# Redesigning an antibody Fv against an RNA-binding S4 domain protein from Acidobacteriota

Target sequence: MRLDLFLKKVLIIKRRTLSQELIKSGRVFVNGSIAKPGKDIKEGDIIIFPLRKKKLTIKVKQIPKGNVKKGDELNYYEVLKEENIDE

Starting Fv, numbered sequentially along each chain: VH: QVQLQESGPGLVKPSETLSVTCTVSGGSISDIDYLWGWIRQPPGKGLEWIGSIWSVGSTQYNPSLKSRVTISVDTSKNQFSLKLSSVTAADTAVYYCARVIFRINPRRGYQLDPAIDHWGQGTLVTVSS VL: DIQMTQSPSTLSASVGDSVTITCRASQSISSYLAWYQQKPGKAPKLLIYKASTLESGVPSRFSGSGSGTEFTLTISSLQPDDFATYYCQQLYTQPFTFGQGTKLEIK

All structures and effects on binding described here were computed predictions, not measurements.

## Heavy-chain Pro106→Ile

With Pro106→Ile, the mutant likely ranked alongside the starting design as a binder. This CDR-H3 proline only grazed target Asp86, whereas isoleucine lay against target Ile85 and Glu87. The added contact near the target's C-terminus apparently counted for little, and the starting design remained the current lead.

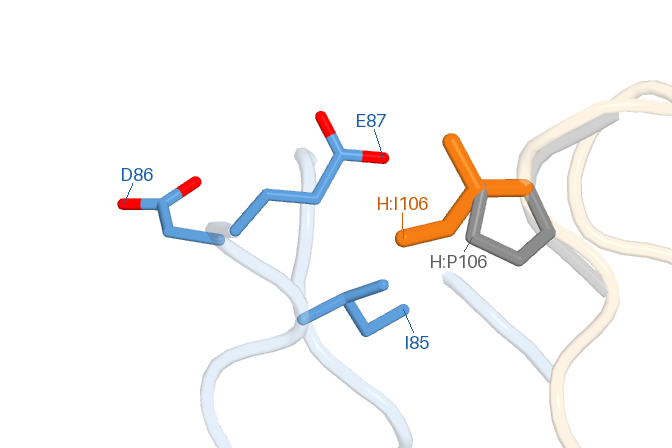
Heavy-chain Pro106→Ile near target Ile85, Asp86 and Glu87, with the old side chain gray, the new one orange and target residues blue. Only one of the repeated predictions is pictured each time, with dashes for its possible hydrogen bonds; a bond that most other predictions lack is treated as absent in the text.

## Heavy-chain Asp33→Leu and Ile104→Tyr

Asp33→Leu and Ile104→Tyr together greatly loosened the predicted grip. Asp33, in CDR-H1, had formed salt bridges with target Lys55 and Lys81, while Ile104, in CDR-H3, had rested against target Ile85. Leucine cannot pair with lysines, and tyrosine needs more room than isoleucine, so either could have been responsible. The mutant could not be placed reliably on the target and was dropped.

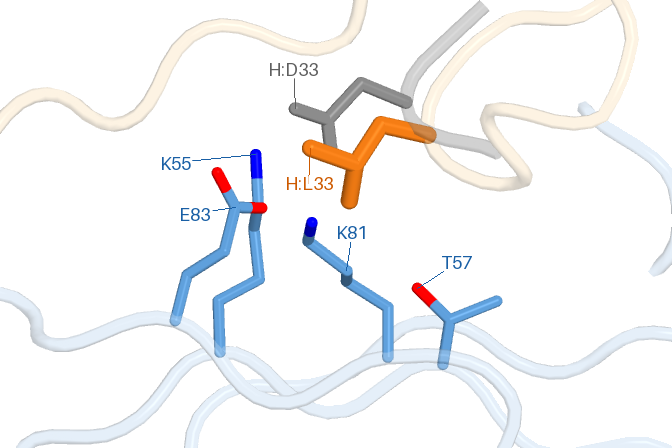
Heavy-chain Asp33→Leu with target Lys55, Thr57, Lys81 and Glu83.

## Heavy-chain Pro114→Ser

After Pro114→Ser, the complex was expected to form about as readily as the current lead's. Serine gave up the CDR-H3 proline's contact with target Phe29. Heavy-chain Phe102 also lost its contacts with target Phe29 and Ile48 and its backbone hydrogen bond to target Lys55. The contacts did not explain why this cost so little. Proline stayed.

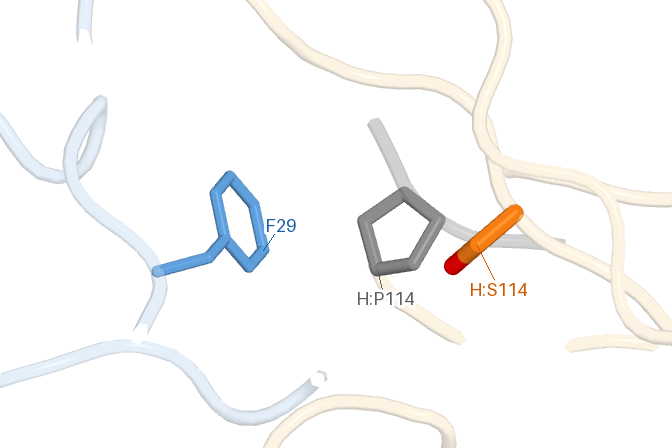
Heavy-chain Pro114→Ser beside target Phe29.

## Heavy-chain Phe102→Gly and Pro114→Tyr

Phe102→Gly with Pro114→Tyr sent predicted binding far below the current lead's. Both original CDR-H3 residues had touched target Phe29, and Phe102 had also covered target Gly32 and Ile48. Glycine may have left this nonpolar patch bare, or tyrosine may have crowded it, but no dependable model of the complex emerged to show which. Neither substitution was kept.

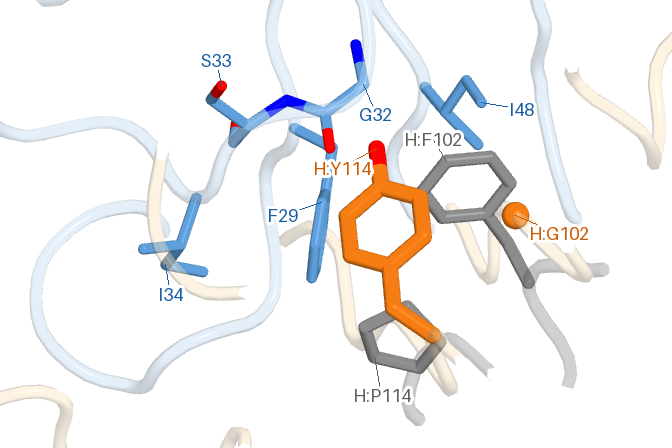
Heavy-chain Phe102→Gly and Pro114→Tyr, overlaid on the earlier design's pose, with target Phe29, Gly32 and Ile48.

## Heavy-chain Asp33→Trp

For Asp33→Trp, the computed verdict was a large reduction in binding. The mutant had no trustworthy binding mode and was discarded. A bulky indole had replaced the carboxylate bridging target Lys55 and Lys81, and because this was the only substitution, it showed that position 33 was sensitive in its own right. Lost polar pairing and crowding were both plausible causes.

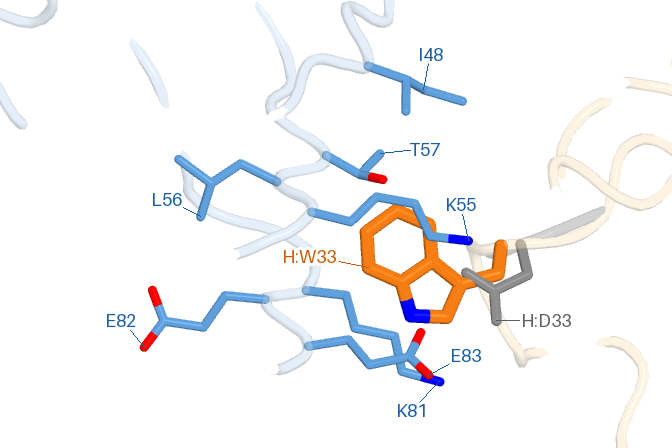
Heavy-chain Asp33→Trp among target residues including Lys55, Lys81 and Glu83.

## Heavy-chain Asp31→Ser and Pro114→Asn

Carrying Asp31→Ser and Pro114→Asn, the mutant likely bound on a par with the current lead. In CDR-H1, Ser31 lost the aspartate's salt bridge to target Lys81, while Asn114 still touched target Phe29. Unless the effects cancelled, neither that salt bridge nor the proline ring was essential. The lead was unchanged.

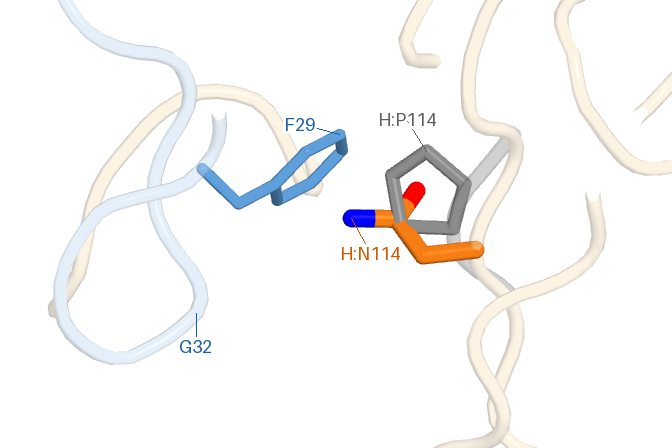
Heavy-chain Pro114→Asn with target Phe29 and Gly32.

## Heavy-chain Leu112→Met

Leu112→Met left the modelled grip much as it was. Methionine preserved this CDR-H3 residue's contacts with target Phe29 and Ile48 and reached Phe49, while heavy-chain Tyr110 picked up target Lys53. Either medium-sized hydrophobic side chain seemed to serve, and leucine was retained.

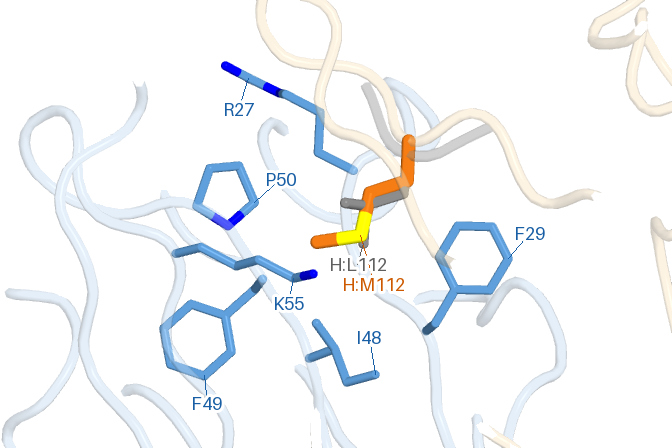
Heavy-chain Leu112→Met with target Phe29, Ile48 and Phe49.

## Heavy-chain Asp33→Asn and Ser58→Lys

With Asp33→Asn and Ser58→Lys in place, the complex was predicted to form more readily. Asp33 had paired with the target's lysines but also sat close to its negatively charged Glu83. Asn33 hydrogen-bonded to both target Lys55 and Glu83 and stayed against Lys81, probably easing the repulsion at little change in size.

In CDR-H2, Ser58 had only skimmed the target, whereas the longer, positive Lys58 formed a salt bridge with target Asp45. Heavy-chain Trp54 also gained contact with target Asn31. This mutant alone could not apportion the credit, and it became the current lead with both substitutions.

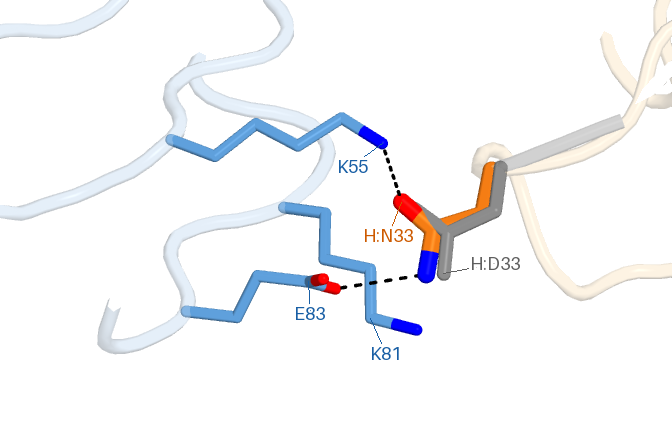
Heavy-chain Asp33→Asn with target Lys55, Lys81 and Glu83.

## Heavy-chain Asp113→Glu and light-chain Tyr32→Phe

Asp113→Glu with Tyr32→Phe raised predicted binding above the current lead's. Neither acidic residue at CDR-H3 position 113 made lasting contact with the target. In CDR-L1, phenylalanine kept the ring against target Phe29 and Ile34 but gave up the hydrogen bond to the backbone of target Gly26. That bond appeared dispensable, although the contacts did not account for the gain. Both substitutions passed into the new lead.

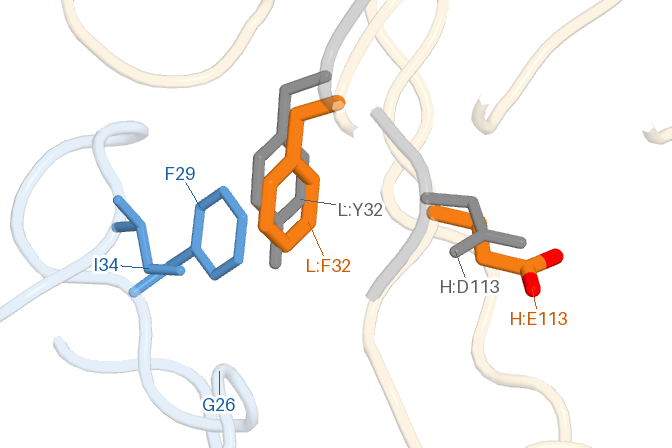
Light-chain Tyr32→Phe and heavy-chain Asp113→Glu, with target Gly26, Phe29 and Ile34.

## Heavy-chain Gln60→Arg and Tyr110→Pro

The prediction for Gln60→Arg with Tyr110→Pro was no appreciable change in binding. In CDR-H2, arginine largely lost the glutamine's contact with target Asn31. In CDR-H3, proline kept the tyrosine's contacts with target Pro50 and Ile85 but lost Lys53 and the hydrogen bond to Glu87.

The backbones of heavy-chain Pro110 and Arg108 now hydrogen-bonded to target Arg27, while heavy-chain Gln111 and Leu112 gained contact with target Arg27 and Lys55, respectively. Gains and losses may have balanced, and the pair was not adopted.

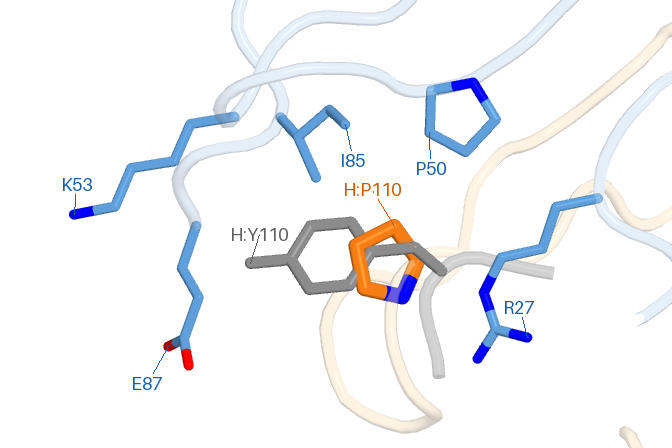
Heavy-chain Tyr110→Pro with target Arg27, Pro50, Lys53, Ile85 and Glu87.

## Heavy-chain Phe102→Asp

With Phe102→Asp, the mutant likely ranked far below the current lead, and no convincing complex was modelled. A small, charged side chain had replaced the ring lying over target Phe29, Gly32 and Ile48. Aspartate is costly to bury, but the earlier glycine-containing mutant had also fared badly, so loss of hydrophobic cover was the simplest shared explanation. Phenylalanine stayed.

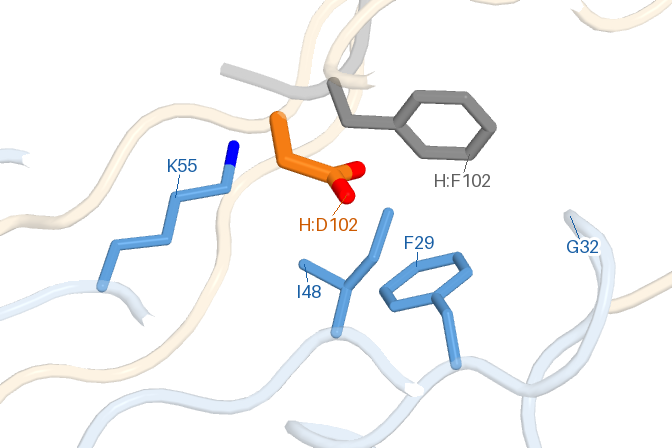
Heavy-chain Phe102→Asp with target Phe29, Gly32, Ile48 and Lys55.

## Heavy-chain Lys58→Ser

The reversion Lys58→Ser loosened the predicted grip. Lysine had run along target Asn31 and Ile46 and paired with Asp45, whereas serine merely brushed that surface. Heavy-chain Asn33 also lost its contact with target Lys81. This mutant isolated a contribution from Lys58, probably through its reach and charge, though it did not establish what Asn33 added. Lysine was kept.

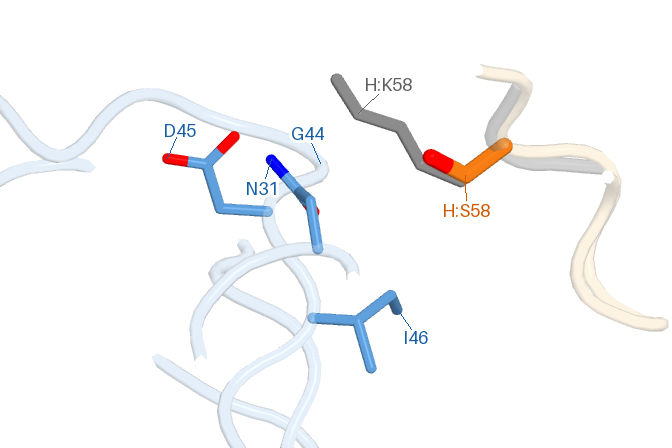
Heavy-chain Lys58→Ser with target Asn31, Gly44, Asp45 and Ile46.

## Heavy-chain Asn33→Tyr and light-chain Tyr92→Asp

Given Asn33→Tyr and Tyr92→Asp, the complex was expected to form far less readily. Tyr33 still touched target Lys81 but lost the hydrogen bonds to Lys55 and Glu83. In CDR-L3, Asp92 retained both the backbone hydrogen bond and the packing with target Ile34, though it put a charge beside that nonpolar residue.

Elsewhere, light-chain Thr93 lost its hydrogen bond to target Ser33, heavy-chain Lys58 left target Asn31, and heavy-chain Val56 shifted from target Ile46 to Leu80. The result fitted a dislike of bulk at heavy-chain position 33, but Asp92 may have shared the blame. Both were dropped.

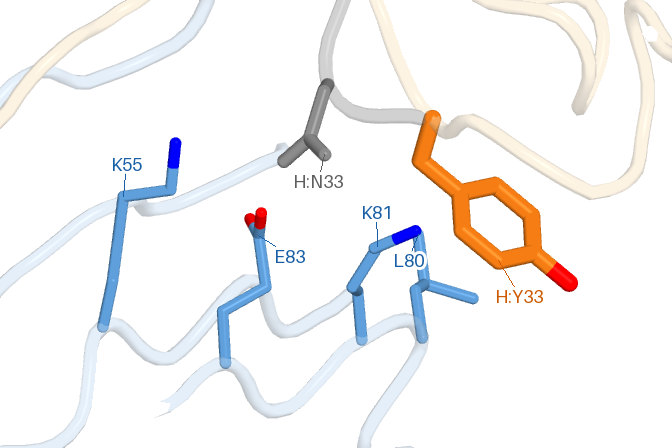
Heavy-chain Asn33→Tyr with target Lys55, Leu80, Lys81 and Glu83.

## Heavy-chain Ile32→Gly

Ile32→Gly put computed binding above the current lead's. The CDR-H1 isoleucine had lain against target Thr57, Leu80 and Lys81, which glycine scarcely reached. Heavy-chain Val56 again moved from target Ile46 to Leu80, but that shift had also occurred in the much poorer preceding mutant. The contacts therefore offered no clear explanation, although a smaller, more flexible residue may have let the loop settle. This mutant became the current lead.

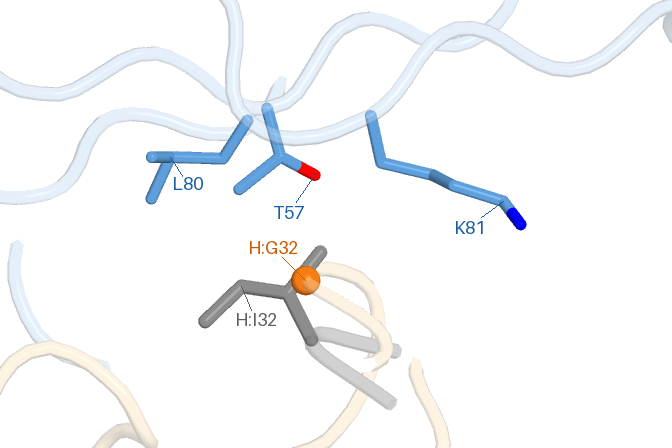
Heavy-chain Ile32→Gly with target Thr57, Leu80 and Lys81.

## Heavy-chain Pro106→Ser

For Pro106→Ser, the predicted effect on binding was negligible. In the current lead, proline rested against target Ile85 and Glu87, and serine made only glancing contact there. As with isoleucine earlier, the extent of packing at this position seemed to matter little. Proline was retained.

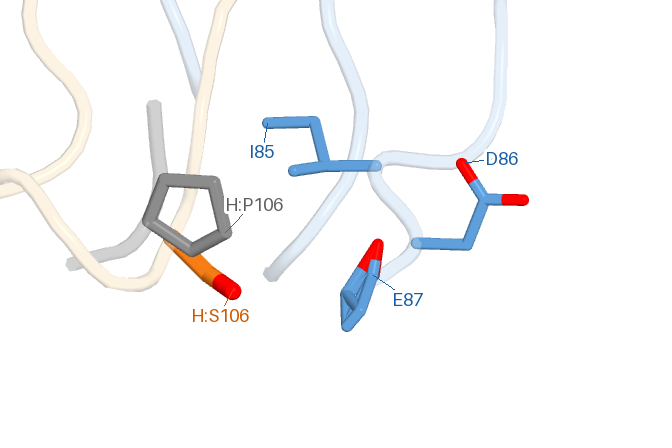
Heavy-chain Pro106→Ser near target Ile85, Asp86 and Glu87.

## The final design

The best design carried heavy-chain Ile32→Gly, Asp33→Asn, Ser58→Lys and Asp113→Glu, plus light-chain Tyr32→Phe. It was predicted to bind far better than the starting Fv, with a confidently modelled interface.

Final sequence: VH: QVQLQESGPGLVKPSETLSVTCTVSGGSISDGNYLWGWIRQPPGKGLEWIGSIWSVGKTQYNPSLKSRVTISVDTSKNQFSLKLSSVTAADTAVYYCARVIFRINPRRGYQLEPAIDHWGQGTLVTVSS VL: DIQMTQSPSTLSASVGDSVTITCRASQSISSFLAWYQQKPGKAPKLLIYKASTLESGVPSRFSGSGSGTEFTLTISSLQPDDFATYYCQQLYTQPFTFGQGTKLEIK

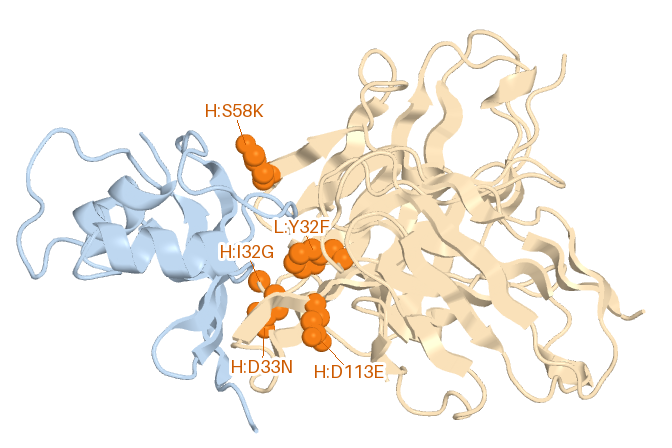
The whole final complex, with the target pale blue, the binder pale orange and side chains that differ from the start as orange spheres.

## What this target wants from a binder

The predictions favored hydrophobic cover over target Phe29, Ile34 and Ile48, supplied by heavy-chain Phe102, leucine or methionine at heavy-chain 112, and an aromatic ring at light-chain 32. Heavy-chain Trp54 and the hydrogen bonds from light-chain residues 92–94 to target Asn31, Ser33 and Ile34 completed this face, though none was tested alone.

Around that patch, they favored lysine at heavy-chain 58 to reach target Asp45, a small polar residue such as asparagine or aspartate at heavy-chain 33 among target Lys55, Lys81 and Glu83, and glycine over isoleucine at heavy-chain 32. Heavy-chain 106 tolerated varied side chains, and heavy-chain 114 accepted small polar ones.

The predictions argued against removing the ring at heavy-chain 102, placing a large hydrophobic or aromatic residue at heavy-chain 33, or shortening heavy-chain Lys58 to serine. Extra contacts alone were a poor guide to predicted binding.